# Fitting a minibinder to a DUF2796 protein

A β-sheet surface that mixes hydrophobic and charged side chains poses an awkward chemical problem. A binder has to cover the greasy parts while leaving the neighbouring polar groups with either water or a partner. The DUF2796 domain-containing protein from Undibacterium offers such a surface, and here we compare variants of a 68-residue minibinder against it.

Target: MNKLIPLTLLAALQAIAINSSAHEAHVHGSATVLLAQDGNRLTLEFDSPLDNLLGFEHAPRTDKQKQAAKALLDLMQKPDTLLKLNAEADCQLATVKVVAPVLQSTATAKDEHANLHAEYEYGCTKVAALKSLQLSLFDAFPSIHKVDAQMAGARGQAAATLTPKQRMLAW

Starting binder: REERRRRIRRRLRILKRRSIRLRSGRVVYFLTLRDDEGPFAVVVTIAPEDFADVNYDFVADRVAEELA

Predicted starting complex, target first:
Amino acid sequence: MNKLIPLTLLAALQAIAINSSAHEAHVHGSATVLLAQDGNRLTLEFDSPLDNLLGFEHAPRTDKQKQAAKALLDLMQKPDTLLKLNAEADCQLATVKVVAPVLQSTATAKDEHANLHAEYEYGCTKVAALKSLQLSLFDAFPSIHKVDAQMAGARGQAAATLTPKQRMLAW
Amino acid sequence: REERRRRIRRRLRILKRRSIRLRSGRVVYFLTLRDDEGPFAVVVTIAPEDFADVNYDFVADRVAEELA
């Protein structure tokens, strides 16, 4: 029995777009975005230290910190203000999962890294037209100076270090 | 071609691996690799039927084959 195994292995970049792995586990001003296509669905994962998002990395203590934490969690539920897939692909948000244990009452243990992790799943009716991801999150989080972005799609893969002056990953 | 693949394979090092599990059961590995010319990024998608066999050597062999 012969099954054709779809192995998508592409050299997305010859130059290094991702160099954060050579440093400590935690880089100030850095966040990560991963995008993977599966048929007409997309999964986008965002990961950042809380310091980049809030200016602190502990459970909120003051009323201002509690308000900021709630505002952050509410903001992350609405990715349209943080990122944009090109309109031609006609992508609609299907699910949202935001995990920040330090900010949510579900975690009493001190995580080694106080991070926010967000997962977004989209359904796209014209996924073959998908060709770019633009990050507006730099406006919402001025402490983020770079985002290591990678994409794995049906037509190939891409990777880039995005910045406030270059906010689009294109493929 | 086989000799070139073996040379590439011996020189690859996986520095970083992140992954996304898809609803289909496929797993997408986002890799940072290193060869003699420095680090670079590669993505490998593994089907559910192959997941039990996935290890460093499986991934490195697939990368070397593609680069050869």

Every structure and binding effect below comes from computation rather than experiment.

At the start, binder I20, V28 and F30 lie over the region around target L34 and A36, while binder R23 and R26 form salt bridges with target E121 and D38. Each trial edits the best binder so far, called the baseline, and is judged against it.

## Trial 1: V42L

Problem: Binder V42, on strand 3, rests against target L9. What happens when V42L adds a carbon?

Solution: The edit is predicted to be harmless, and the baseline stays. The leucine only grazes target L10, A11, Q150 and Q157, so its extra length probably buries little.

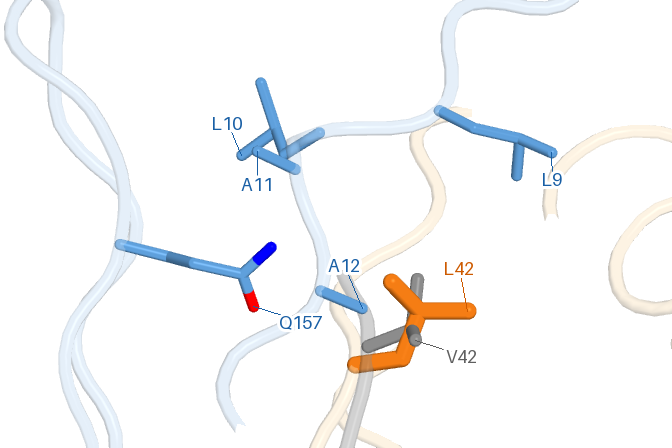
V42L, with the old side chain in gray, the new one in orange, and target L9, L10, A11, A12 and Q157 in blue. Each close-up shows one of several predicted models, with close polar atoms joined by dashes; only those that persist from model to model count as bonds in the text.

## Trial 2: I20H and G38W

Problem: Binder I20, on strand 1, nestles among target L34, A36, T43 and E45, while loop residue G38 has no stable contact. How do I20H and G38W fare?

Solution: The modelled interface deteriorates, and both edits are dropped. The variant cannot be placed reliably, so its contacts are unknown. Polar histidine may suit the patch poorly, or the loop may need glycine's flexibility.

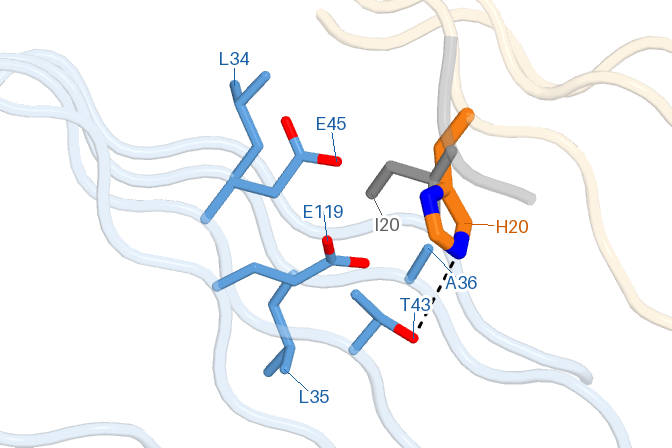
I20H beside target L34, A36, T43 and E45.

## Trial 3: S24H and D50I

Problem: Binder loop residue S24 hydrogen-bonds to target D38 through backbone and side chain, and binder D50, on helix 2, has no regular partner. What follows from S24H with D50I?

Solution: The modelled interface holds level, leaving the baseline in place. The binder shifts, its H24 loses the serine's bonds, and its I50 brushes target T8. Those bonds appear dispensable, unless the shift compensates for them.

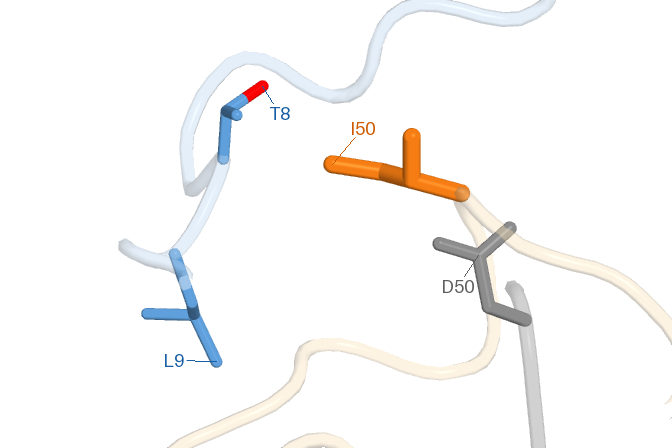
D50I near target T8 and L9, with the old binder overlaid on the new pose.

## Trial 4: F30L and R62F

Problem: Binder F30, on strand 2, spans target L34, Q150, M151 and A152. On helix 3, binder R62 skims target L7 and L9. What do F30L and R62F do?

Solution: The pair is predicted to be harmful and is set aside. No dependable binding geometry emerges. Leucine may be too small to replace the ring across this patch, though R62F could also be responsible.

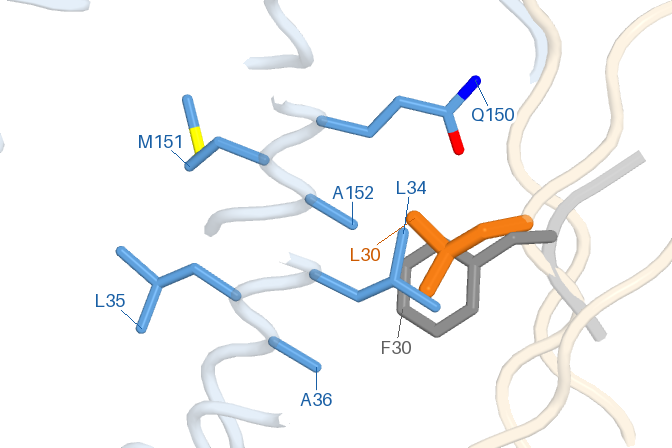
F30L with target L34, A36, Q150, M151 and A152.

## Trial 5: E49D

Problem: Binder E49, on helix 2, makes no lasting contact with the target. Does shortening it through E49D matter?

Solution: Little changes in predicted quality, and the baseline stands. Although the binder moves, the aspartate also lacks a partner, as seems reasonable for a charge-preserving edit outside the interface.

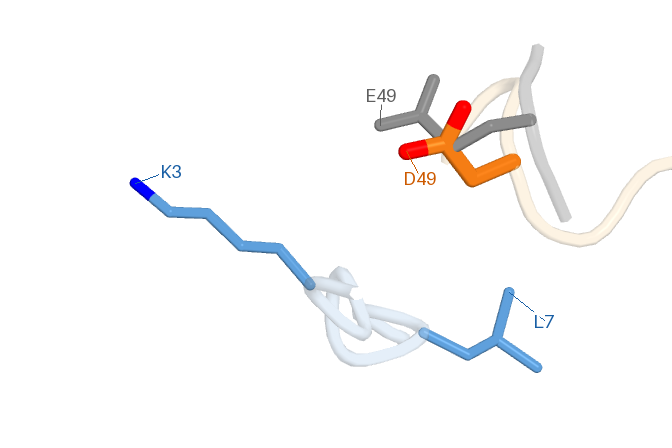
E49D with target K3 and L7.

## Trial 6: A41P

Problem: Binder A41, on strand 3, lightly contacts target I18 and Q150. What is the effect of A41P?

Solution: Proline is predicted to be harmless but is not adopted. In a shifted pose it leans on target A159, which may offset the usual cost of removing a backbone NH from a strand.

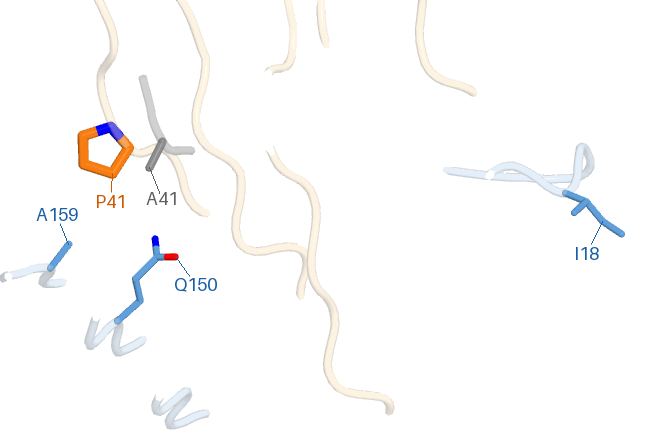
A41P among target I18, Q150 and A159.

## Trial 7: V43A

Problem: Binder V43, also on strand 3, presses against target Q157. What happens when V43A trims it to a methyl group?

Solution: The modelled interface improves greatly, and this variant becomes the baseline. The binder adopts a different pose, in which its A43 backbone hydrogen-bonds to target Q157. The likely explanation is that branched valine holds the strand away, whereas alanine lets the main chain approach.

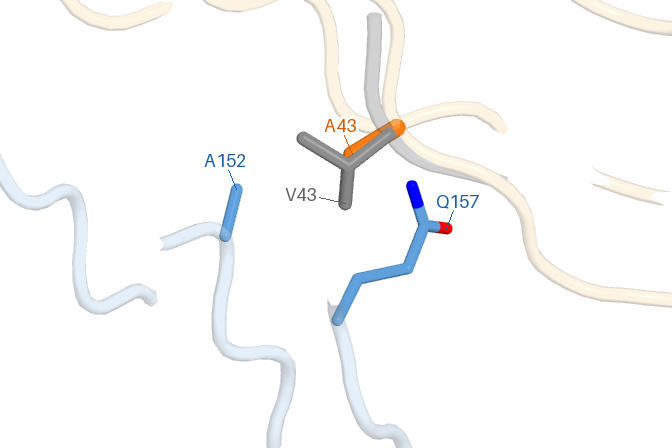
V43A beside target A152 and Q157, with the old binder overlaid on the new pose.

## Trial 8: R17K and A43L

Problem: Binder R17, on strand 1, lies against target I16, and binder A43 has its backbone bond to target Q157. How does the design respond to R17K with A43L?

Solution: The modelled interface deteriorates sharply, so neither edit survives. In a different pose, the lysine has no stable contact, and the leucine touches target Q157 without the backbone bond. Renewed bulk at position 43 is the probable cause, although R17K may contribute.

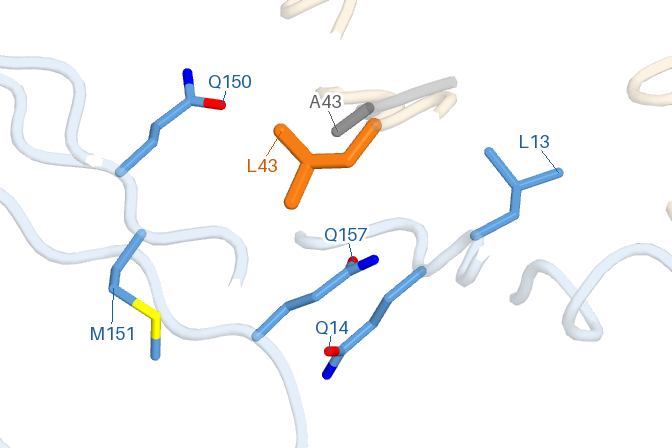
A43L near target Q150, M151 and Q157, with the old binder overlaid on the new pose.

## Trial 9: E3V

Problem: Binder E3, on helix 1, just reaches target M1. What comes of removing its charge with E3V?

Solution: This is predicted to be harmless, and the baseline is retained. The valine finds no partner, and a shift separates binder Y56 from target I5 and L10. These contacts near the target's N-terminus seem to count for little.

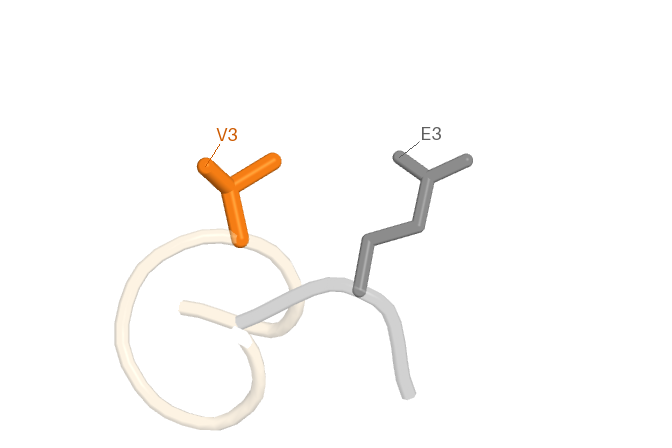
E3V, with the old binder overlaid on the new pose and no target residue near enough to draw.

## Trial 10: R6I and I20K

Problem: Binder R6, on helix 1, touches target M1 and the similarly charged K3. Binder I20 covers target L34, A36, T43 and E45. Where do R6I and I20K lead?

Solution: Together they are predicted to be harmful and are discarded. The isoleucine at position 6 sits free, while the lysine contacts target T43 and forms salt bridges with E45 and E119. It no longer covers target L34 or A36, however, and as the pose shifts, binder V28, F30 and Y56 lose target A36, M151 and I5, respectively. The new charge pairs probably cannot repay the lost hydrophobic packing, though R6I's share is unknown.

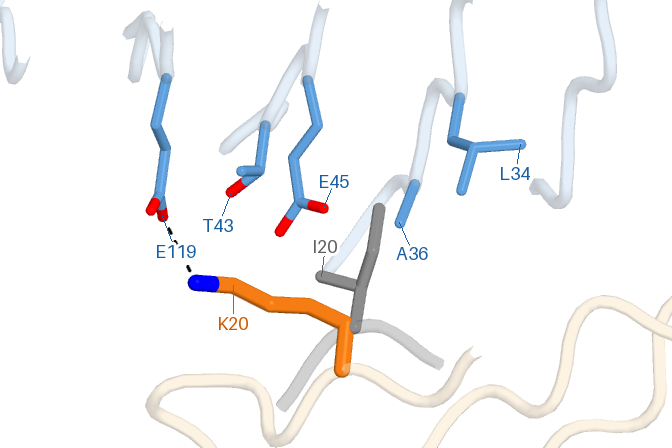
I20K with target L34, A36, T43, E45 and E119.

## Trial 11: R7E and V42F

Problem: Binder R7, on helix 1, has no persistent contact, and binder V42 now only grazes target Q150 and Q157. What do R7E and V42F bring?

Solution: The pair is predicted to be helpful, and both edits join V43A in the baseline. The ring settles against target Q157, while binder E7 remains unengaged. The accompanying shift costs binder Y56 its contacts with target I5 and L10, and binder E66 its hydrogen bond to target Q157. An aromatic face against glutamine plausibly explains the gain, but the charge reversal may matter too.

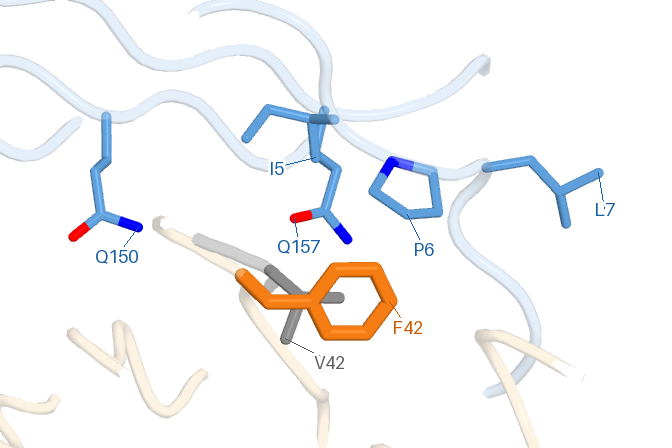
V42F with target I5, P6, L7, Q150 and Q157.

## Trial 12: I46P and E66R

Problem: Binder I46, on strand 3, brushes target A11 and A12, and binder E66, on helix 3, skims target L7. How do I46P and E66R perform?

Solution: The modelled interface deteriorates severely, and the baseline stays. The proline has no stable contact, the arginine just reaches target Q157, and a shift draws binder R23 off target R41. These small changes hardly explain the drop. Proline may distort the strand, but the edits are not tested separately.

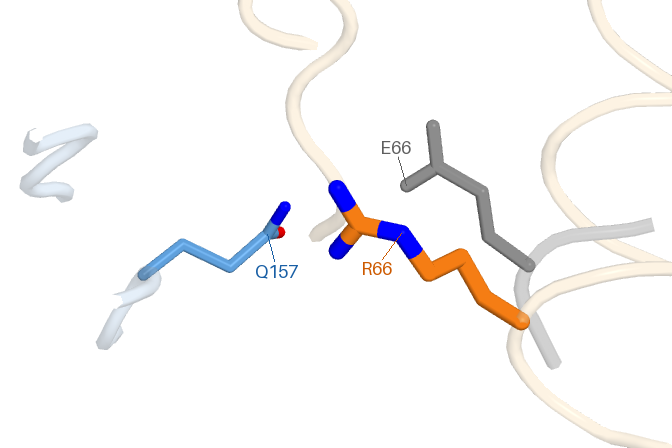
E66R near target Q157, with the old binder overlaid on the new pose.

## Trial 13: F42Y

Problem: Binder F42 lies against target Q157. Does adding a hydroxyl through F42Y make a difference?

Solution: The modelled interface is about as good, so phenylalanine remains. Tyrosine keeps the contact with target Q157, and a shift brings binder K16 onto target S21. The ring that both residues share appears to be enough.

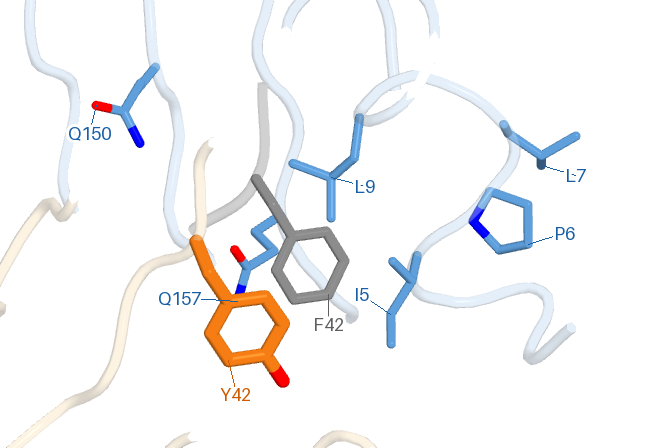
F42Y with target L7, L9, Q150 and Q157.

## Trial 14: K16H and P39N

Problem: Binder K16, on strand 1, rests on target E24, while binder P39, on strand 3, has no consistent partner. What results from K16H with P39N?

Solution: The combination is predicted to be harmless and is not carried forward. As the binder shifts, the histidine loses target E24 and the asparagine meets target N19. One peripheral contact may simply replace another.

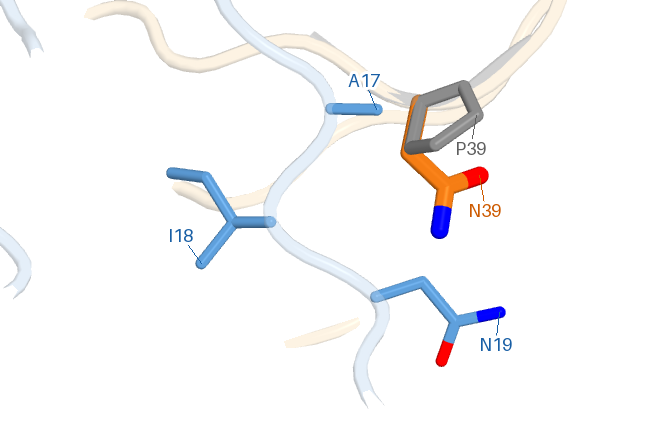
P39N beside target A17, I18 and N19, with the old binder overlaid on the new pose.

## Trial 15: A43N and E66W

Problem: Binder A43 bonds through its backbone to target Q157, and binder E66 lightly touches target L7. What happens with A43N and E66W?

Solution: The pair is predicted to be very harmful and is rejected. In a different pose, the tryptophan grazes target Q157. The asparagine keeps the backbone bond, lies against target A152 and Q157, and adds hydrogen bonds to target Q157 and the M151 backbone. These contacts do not account for the loss. A larger, polar residue may displace the strand and be costly to strip of water, although E66W could share the blame.

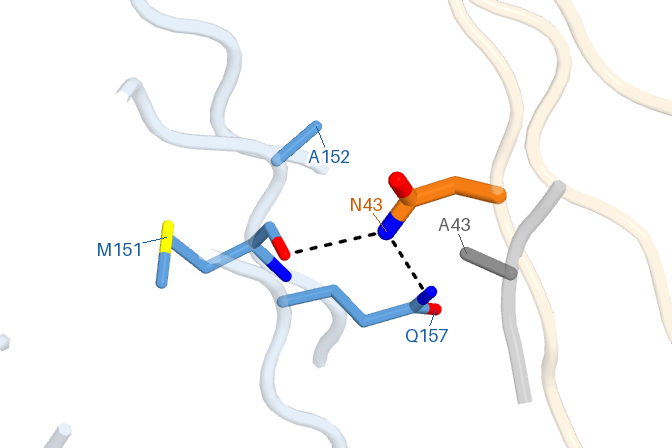
A43N with target M151, A152 and Q157.

## Trial 16: I20F and Y29W

Problem: Binder I20 sits among target L34, A36, T43 and E45, while binder Y29, on strand 2, has no steady partner. How do the larger side chains of I20F and Y29W fare?

Solution: The modelled interface deteriorates greatly, and neither edit is kept. The phenylalanine retains target L34, A36 and E45 but loses T43, and the tryptophan remains unengaged. In the shifted pose, binder R18 trades packing against target T32 for a salt bridge with target E45, and binder R23 gains a backbone bond to target D38. The ring may be too bulky for this patch, or tryptophan may disturb the binder's own fold.

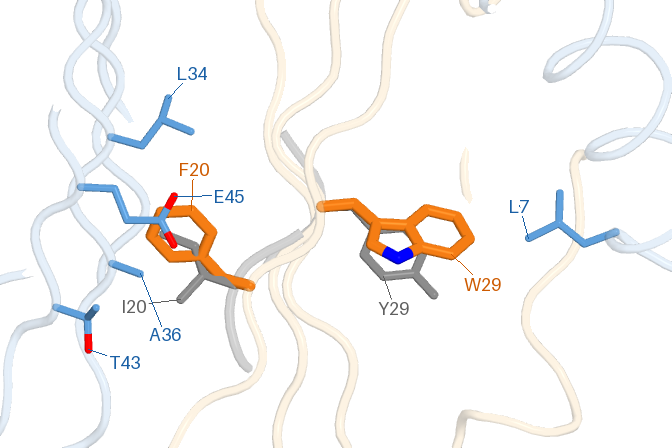
I20F and Y29W with target L7, L34, A36, T43 and E45, the old binder overlaid on the new pose.

## What this target wants

The best design of the series carries R7E, V42F and V43A. Its interface is confidently predicted and ranks far above the starting one.

Final binder: REERRREIRRRLRILKRRSIRLRSGRVVYFLTLRDDEGPFAFAVTIAPEDFADVNYDFVADRVAEELA

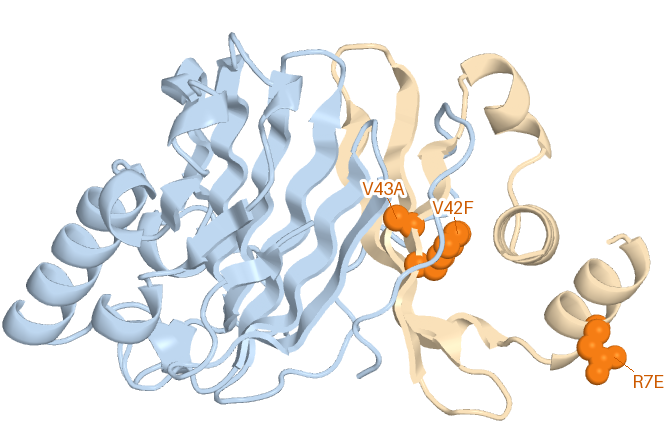
The final complex, with the target in pale blue, the binder in pale orange and side chains that differ from the start as orange spheres.

The predictions favor a hydrophobic centre, with binder I20, V28 and F30 covering the area around target L34 and A36, and the F30 ring extending to target Q150, M151 and A152. Around it lies a polar rim, where binder R18 pairs with target E24 and D47, binder R23 with target E121, and binder R26 with target D38. These salt bridges are not tested directly.

Beside target Q157, the clearest preference is for alanine at binder position 43, apparently because it lets the backbone come close. An aromatic residue at position 42 also looks favorable, with phenylalanine and tyrosine about equal, although its benefit is not separated from that of R7E.

The warnings come mostly from paired edits and are less certain. The predictions favor keeping position 43 small, position 20 aliphatic rather than polar, charged or aromatic, and position 30 aromatic, and they argue against combining I46P with E66R. Extra hydrogen bonds or salt bridges appear to be a poor trade when they come at the expense of that close fit.